Client: The target is a CENP-V/GFA domain-containing protein from Actinomycetota: MNNGKTSNQTVNSQVTGSCACGNIRFRIKGELRDVVNCHCDPCRHWTGHFMAGTSTQIENFFFESDSTLTWWNRTEEVKYGFCSNCGSSLFWEDRGRDKTRAITAGALDPPTGLKTVLNIFSNSVSDYHQLDERIDATSDDLPADQKADRSA

The starting nanobody, numbered sequentially along its chain, is: QVQLVESGGGSVQAGGSLRLSCAASGVTGFIVNMGWFRQAPGKQREFVAAIDNIWFDTYYADSVKGRFTITRDNAKNTMYLQMDSLKPEDTAVYYCNAVRHIRGSEEEHYWGQGTQVTVSS

Structure prediction before any mutation:
């Protein structure tokens, strides 16, 4: 048994993930944003609770297999990715955000090194669900003072 | 306590460039947004640019779009504003801003001390 102590706290630069059946597998070689929980109505209905999401730059994301990956276009801009064999909710994509990929945190193989940092759309949380008060929350997804100026 | 320290201000002739930096320290929660505001003498403080930490989108005031570029270096917890094609009307004190949302959807804003940018014709 190696009792050696490592000083490198970032040795998990690669996180893996999959759908429940394993037909979709992927690897992230780079930074993952800490987890943001989305409670909006579409995410609640799609996941059955809320979408615990992380995100990475697309150039850091690699499929190892994706044969059952299926996309549902919820709108012209937004689509959800899932496994057609097992139904696992895996990805969210916005056509205007083609440089990143949002991933359901539950699809990641632990240890992830991530923590939950924010609840968004908190006014849409269902009545059976009580949020952890120690986690920051917002009723919308952006600060109010920049919503009208979003143009990037 | 969150503290924001700006640097990179100074004097430049019209058409020139400057790069502002904002270093954040003492962060105890999730900063959803960081950005730059500016205030010219006798005017109200106005929005310049911002970058969010949820989707990494960037936002620009119309007066600076195409000339200014906001970026962030997460490893250094530092935000940058590259200012190109500067005009005399860009003369102002530039303030770094960071926003945290707390329980109940209240915004907490943190501000730097400001850095002077002067553009002469």
């Amino acid at each position: 048994m190696n009792n050696g102590k490592t000083s490198n706290q970032t040795v998990n630069s690669q996180v893996t993930g999959s759908c429940a059946c394993g037909n979709i597998r992927f690897r992230i070689k780079g930074e993952l944003r800490d987890v943001v929980n989305c409670h909006c109505d579409p995410c609640r209905h799609w996941t059955g609770h809320f979408m615990a999401g992380t995100s990475t730059q697309i150039e850091n994301f690699f499929f190892e297999s994706d044969s059952t990956l299926t996309w549902w276009n919820r709108t012209e801009e937004v689509k959800y990715g899932f496994c057609s064999n097992c139904g696992s909710s895996l990805f969210w994509e916005d056509r205007g955000r083609d440089k990143t990929r949002a991933i359901t945190a539950g699809a990641l193989d632990p240890p992830t090194g991530l923590k939950t940092v924010l609840n968004i759309f908190s006014n849409s949380v269902s009545d059976y669900h009580q949020l952890d008060e120690r986690i920051d929350a917002t009723s919308d997804d952006l600060p109010a003072d920049q919503k009208a100026d979003r143009s990037a | 306590q969150v503290q924001l320290v700006e640097s990179g201000g100074g004097s430049v002739q019209a058409g020139g460039s400057l790069r502002l930096s904002c270093a954040a320290s003492g962060v105890t929660g999730f900063i959803v947004n960081m950005g730059w505001f500016r205030q010219a003498p006798g005017k109200q403080r106005e929005f310049v640019a911002a970058i969010d930490n949820i989707w990494f989108d960037t936002y620009y005031a119309d007066s600076v779009k195409g000339r200014f570029t906001i970026t962030r270096d997460n490893a250094k917890n530092t935000m940058y504003l590259q200012m190109d094609s500067l005009k005399p009307e860009d003369t102002a004190v530039y303030y770094c801003n960071a926003v945290r949302h707390i329980r109940g959807s209240e915004e907490e804003h943190y501000w730097g001390q400001g850095t002077q940018v002067t553009v002469s014709s």

Consultant: Every structure and binding effect here is computed, not measured.

Client: The first variant pairs p.Val32Leu in CDR1 with p.Arg100Lys in CDR3. Val32 touches target Leu118, and Arg100 forms a salt bridge with target Asp136. True or false: it binds about as well as the starting design, our reference?

Consultant: False; predicted binding is worse, so the reference stays. Leu32 meets target Pro143 instead, and Lys100 finds no stable partner. The lost salt bridge may matter, but the swaps aren't separated.

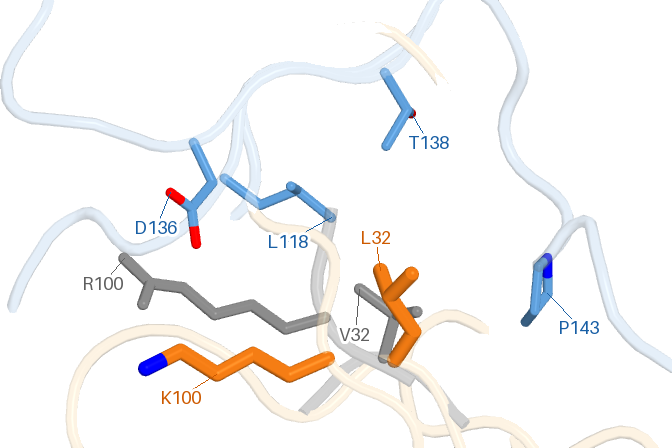
Swaps p.Val32Leu and p.Arg100Lys, with old side chains gray, new ones orange, and target Leu118, Asp136 and Pro143 blue. Dashes in these pictures mark polar contacts in a single prediction; a bond that most other predictions lack is treated as absent in the text.

Client: In CDR1, Asn33 grazes target Pro143 and Gln146. Does binding rise after p.Asn33Phe?

Consultant: No, the prediction stays flat, and the reference stands. Phe33 reaches target Leu142, but the binder shifts and loses contacts from Val32 and Trp55, perhaps cancelling the gain.

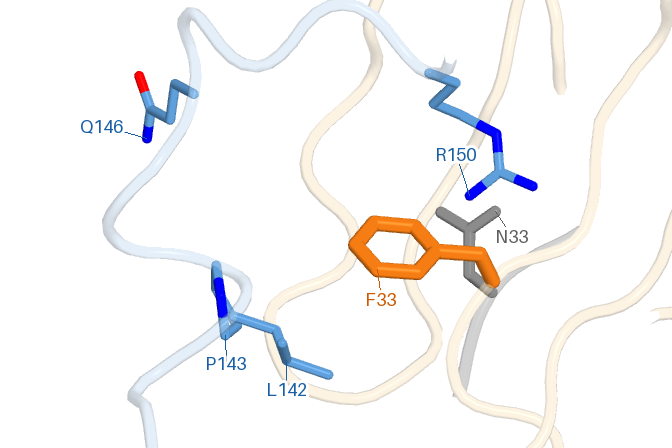
Swap p.Asn33Phe beside target Leu142, Pro143, Gln146 and Arg150.

Client: Phe30 in CDR1 rests against target Val117 and Leu118. Up, down or flat after p.Phe30Gly?

Consultant: Predicted binding is far down, with no reliable pose, so the swap is dropped. Glycine has no side chain to cover that hydrophobic patch, which suggests the ring is an anchor.

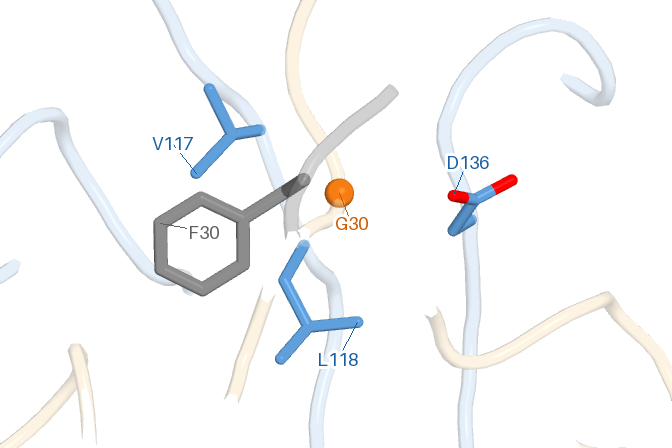
Swap p.Phe30Gly beside target Val117, Leu118 and Asp136.

Client: Next come p.Asp57Glu and p.Tyr59Ile in CDR2, plus p.Ile102Met in CDR3. Asp57 bridges to target Arg97 and Arg150, Tyr59 touches Gln146 and Arg150, and Ile102 skims Asp136 and Ala137. Is complex formation favored?

Consultant: It is disfavored in the prediction, and the reference stays. In a shifted pose, Glu57 keeps only its bridge to target Arg97, Ile59 moves to Asp145 and Lys147, and Met102 remains peripheral. Losing both contacts with target Arg150 may contribute.

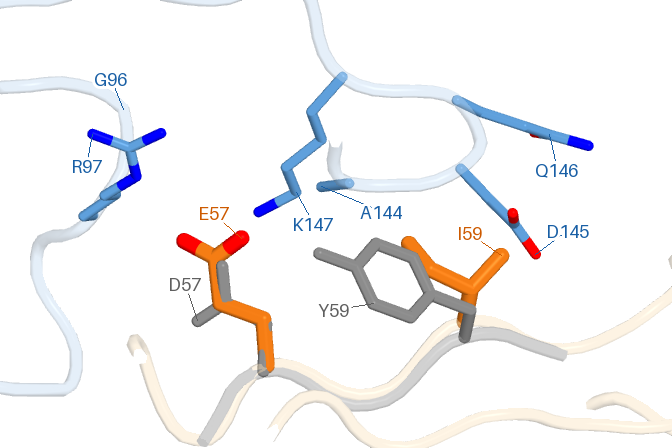
Swaps p.Tyr59Ile and p.Asp57Glu near target Arg97, Asp145 and Lys147, with the old binder laid onto the new pose.

Client: Glu107 in CDR3 touches target Pro143, hydrogen-bonds to Ala144's backbone and sits near the like-charged Asp145. Would p.Glu107Trp loosen the grip?

Consultant: No, the predicted grip is about the same, so the reference holds. Trp107 removes the like charge and covers target Thr138, Leu142 and Pro143. However, the binder shifts, and Val32 and Ile54 leave target Leu118, apparently trading one set of contacts for another.

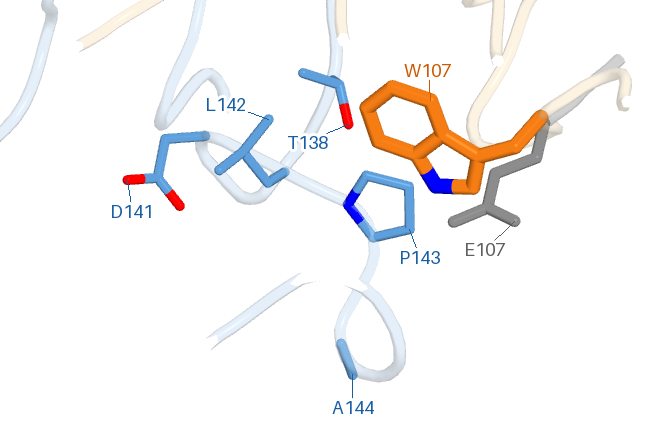
Swap p.Glu107Trp beside target Thr138, Leu142 and Pro143.

Client: In CDR2, Trp55 lies against target Trp92, Arg97, Asp141 and Leu142, while Phe56 touches Arg33. With p.Trp55Phe and p.Phe56Trp, is binding about equal to the reference's?

Consultant: No, it is predicted to be better, and this becomes the reference. Phe55 keeps all four partners, while Trp56 spreads across target Glu31, Arg33, Ser55, Thr56 and Gln57. The pose shifts, and framework Arg72 gains a salt bridge to target Glu31. The broader ring at 56 plausibly helps, though neither swap is tested alone.

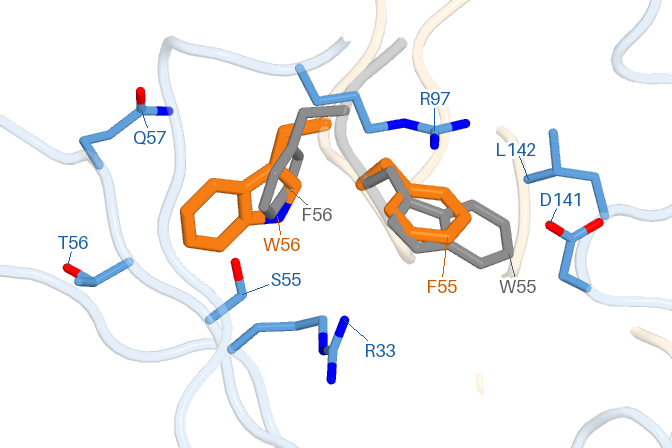
Swaps p.Trp55Phe and p.Phe56Trp among target Arg33, Gln57, Arg97 and Leu142.

Client: Phe30 now also has a backbone hydrogen bond to target Asp136, besides covering Val117 and Leu118. Tyr59 only brushes target Leu142 and Gln146. Does binding rise with p.Phe30Asn and p.Tyr59Phe?

Consultant: No, it falls steeply in the prediction, with no trustworthy pose, and both are discarded. Given the glycine result, the likelier cause is small, polar Asn30 facing a hydrophobic patch.

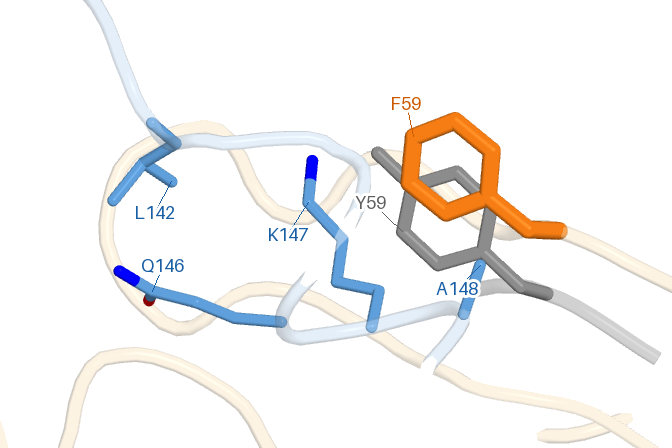
Swap p.Tyr59Phe near target Leu142, Gln146 and Lys147.

Client: Take p.Asn53Ile, p.Phe55Gln and p.His101Leu. Asn53 in CDR2 grazes target Arg33, Phe55 occupies the site around Trp92 and Leu142, and His101 in CDR3 touches Thr138. Which way does binding go?

Consultant: Down, as modelled, so the reference stays. Ile53 and Leu101 make only light contact. Gln55 leaves target Trp92 and Leu142, reaching Thr100 and Ala144's backbone, and the shifted binder loses Asp57's bridge to target Arg97. That site probably prefers a ring to a polar amide.

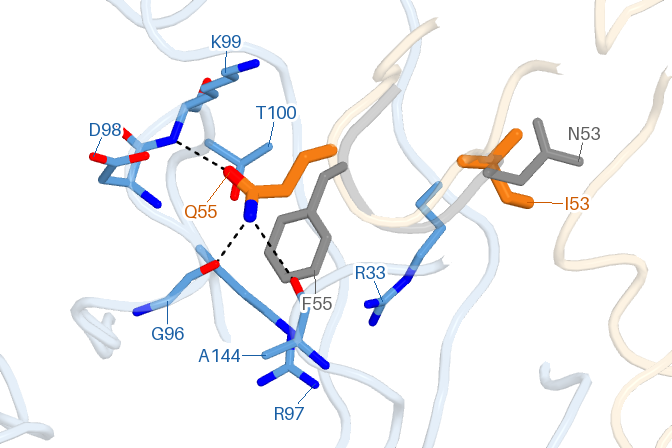
Swaps p.Phe55Gln and p.Asn53Ile near target Arg33, Arg97 and Thr100, with the old binder laid onto the new pose.

Client: Now p.Asn33Phe joins p.Gly104Pro and p.Glu107His in CDR3. The old residues make only glancing contacts: Asn33 with target Gln146 and Arg150, Gly104 with Ala137, and Glu107 with Pro143 and Ala144. Is the complex favored or disfavored?

Consultant: Favored, by prediction, making this the reference. In the adjusted pose, Phe33 lies against target Leu142, Pro143, Gln146 and Arg150, and Pro104 against Ala137, Thr138 and Ser139. His107 has no steady partner. Binder Ile102 gains a backbone hydrogen bond with target Ala137, so proline may hold the loop in a useful shape, though credit belongs to the trio.

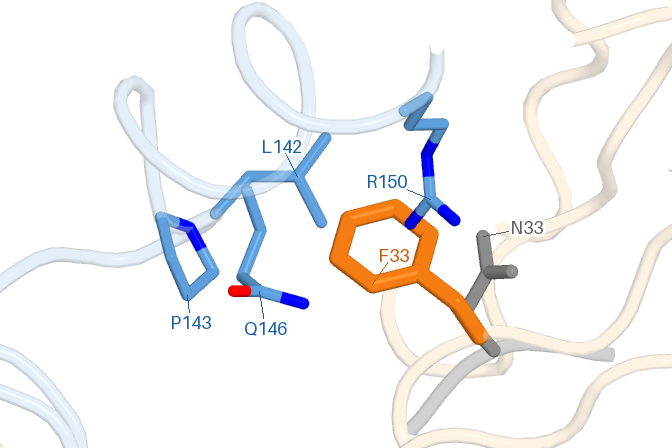
Swap p.Asn33Phe against target Leu142, Pro143, Gln146 and Arg150.

Client: Phe33 has those four partners, and Phe55 touches target Trp92, Arg97 and Asp141. Would reverting with p.Phe33Asn and p.Phe55Trp cost grip?

Consultant: No, the expected grip is much the same, and the reference is kept. Asn33 just grazes target Pro143, while Trp55 retains Trp92 and Arg97 and hydrogen-bonds to Asp141's backbone. Unless the effects cancel, neither phenylalanine is essential here.

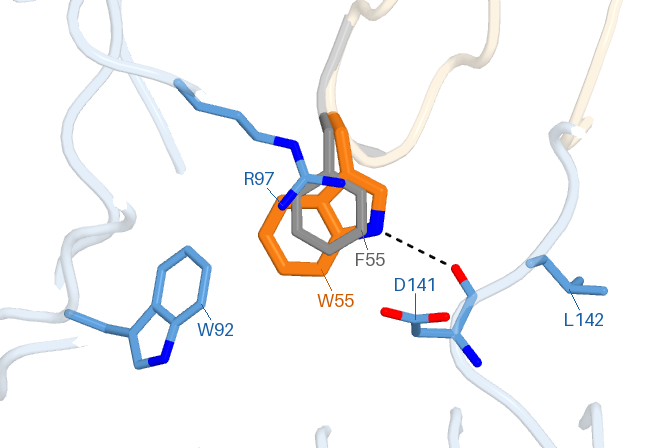
Swap p.Phe55Trp beside target Trp92, Arg97, Asp141 and Leu142.

Client: Asn53 skims target Arg33, and Arg103 in CDR3 hydrogen-bonds to the backbone of target Glu133 and Ile135. True or false: p.Asn53Arg with p.Arg103His binds about as well as the reference?

Consultant: False; it is predicted to bind worse and is dropped. His103 loses those bonds and only brushes target Ala137. Arg53 puts a positive charge near target Arg33, though contact stays slight. Either could be responsible.

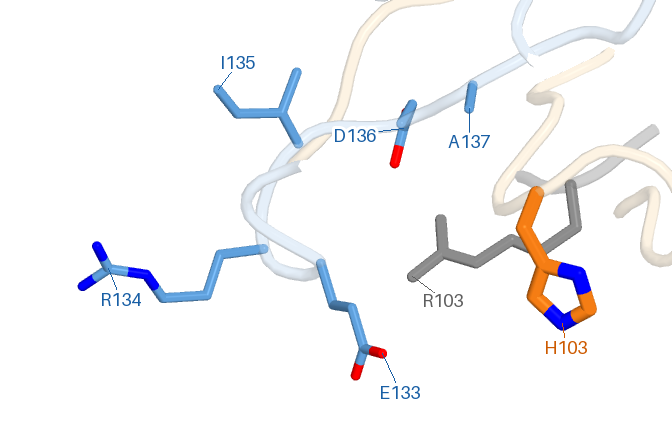
Swap p.Arg103His near target Glu133, Ile135 and Ala137.

Client: Starting from those same Arg103 bonds, does p.Arg103Lys alone raise binding?

Consultant: No, computed binding stays flat, and Arg103 remains. Lys103 also loses the bonds, so they seem dispensable. The previous decline may instead reflect Arg53 or the loss of positive charge at 103.

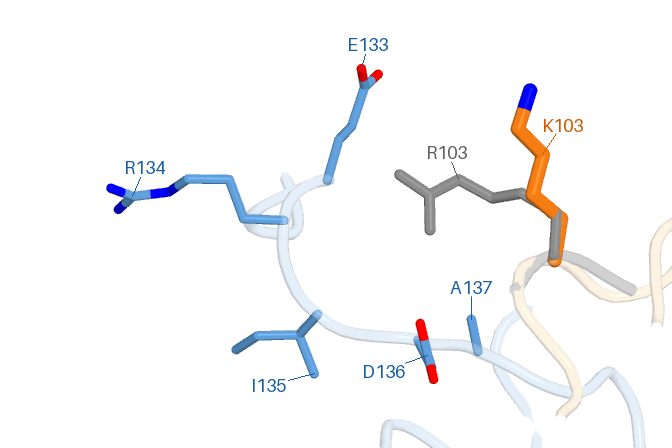
Swap p.Arg103Lys near target Glu133, Ile135 and Ala137.

Client: Phe33 spans target Leu142, Pro143, Gln146 and Arg150, and Pro104 lines Ala137 to Ser139. Up, down or flat with p.Phe33Val and p.Pro104His?

Consultant: Down in the prediction, leaving the reference unchanged. Val33 keeps only target Arg150, His104 hardly reaches Ala137, and the binder's hydrogen bonds to the backbone of Ala137 and Ile135 disappear. Since asparagine seems tolerated at 33, losing proline is the stronger suspect.

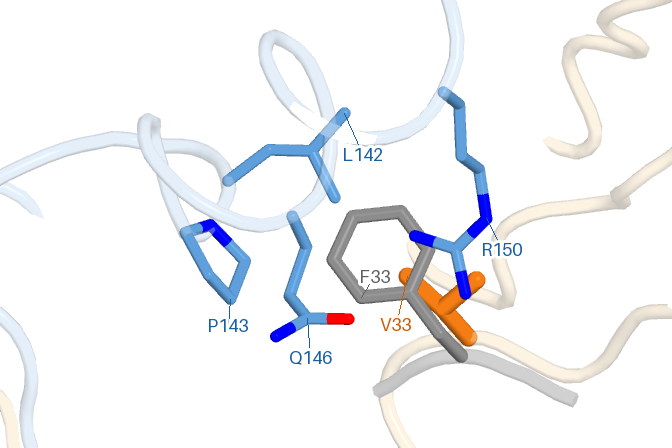
Swap p.Phe33Val near target Leu142, Pro143, Gln146 and Arg150.

Client: His101 touches target Thr138 and Pro143. Does p.His101Ser favor complex formation?

Consultant: Yes, the prediction favors it, and it becomes the reference. Ser101 keeps only target Pro143, but binder Val32, Phe33 and Val99 gain contacts with target Pro143, Lys147 and Gln146, respectively. A smaller side chain probably lets its neighbors settle closer.

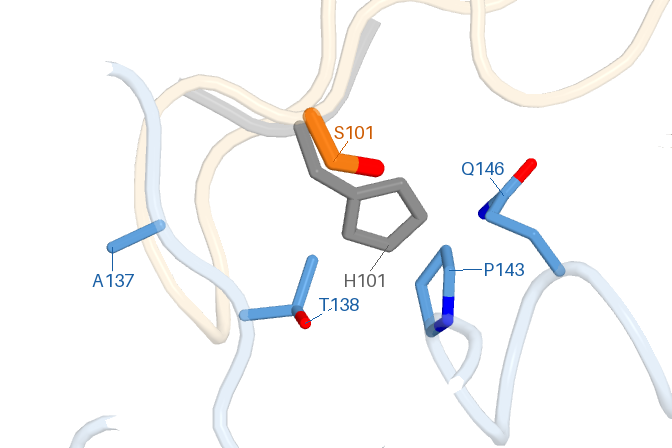
Swap p.His101Ser near target Thr138, Pro143 and Gln146.

Client: Consider p.Phe55Trp, p.Ser101Leu and p.Pro104Gly. Phe55 contacts target Trp92, Arg97, Asp141 and Leu142, Ser101 touches Pro143, and Pro104 meets Thr138 and Ser139. Would the grip loosen?

Consultant: Yes, the modelled grip loosens greatly, so none is kept. Trp55 holds most of its site, Leu101 moves to target Thr138, and Gly104 makes little contact. Binder Phe33 loses target Pro143 and Lys147. Tryptophan at 55 appears tolerated earlier, so bulk at 101 and flexibility at 104 are likelier causes.

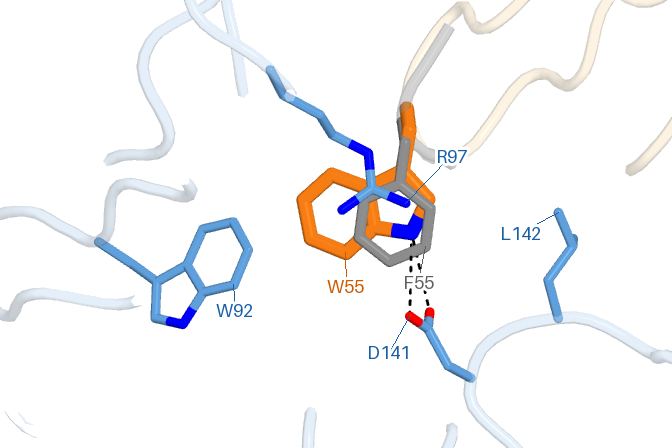
Swap p.Phe55Trp among target Trp92, Arg97, Asp141 and Leu142.

Client: Phe55 and Ser101 start with those same contacts, and Asn97 in CDR3 hydrogen-bonds to target Arg150. Does a variant with p.Phe55Pro, p.Asn97Tyr and p.Ser101Glu match the reference?

Consultant: No, it is predicted to be far worse, with no dependable pose, and the reference stands. Removing the ring at 55, crowding position 97, or adding bulk and charge at 101 could each contribute.

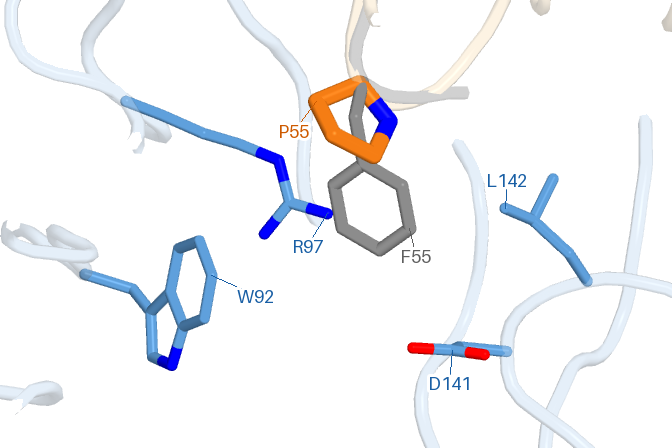
Swap p.Phe55Pro near target Trp92, Arg97 and Leu142, with the variant laid onto the earlier design's pose.

Client: Which design comes out best?

Consultant: The one carrying p.Asn33Phe, p.Trp55Phe, p.Phe56Trp, p.His101Ser, p.Gly104Pro and p.Glu107His. It has a confidently modelled interface and far better predicted binding than the start: QVQLVESGGGSVQAGGSLRLSCAASGVTGFIVFMGWFRQAPGKQREFVAAIDNIFWDTYYADSVKGRFTITRDNAKNTMYLQMDSLKPEDTAVYYCNAVRSIRPSEHEHYWGQGTQVTVSS

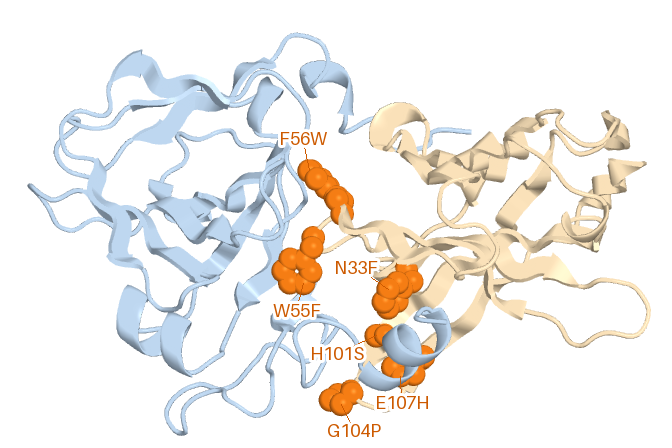
The final complex, with the target pale blue, the binder pale orange and side chains that differ from the start as orange spheres.

Client: What does this target want from a binder?

Consultant: The predictions favor aromatic side chains at three binder positions: Phe30 on target Val117 and Leu118, phenylalanine or tryptophan at 55 by target Trp92 and Arg97, and Trp56 across the surface around target Arg33. In CDR3, they favor a small serine at 101 and probably a rigid proline at 104. Binder Asp57 and Arg100 seem worth keeping for their salt bridges to target Arg97 and Asp136. Positions 33, 103 and 107 appear more forgiving.

They argue against stripping the ring from 30 and, less certainly because those swaps come in groups, against a nonaromatic residue at 55, bulk at 101 or replacing Pro104.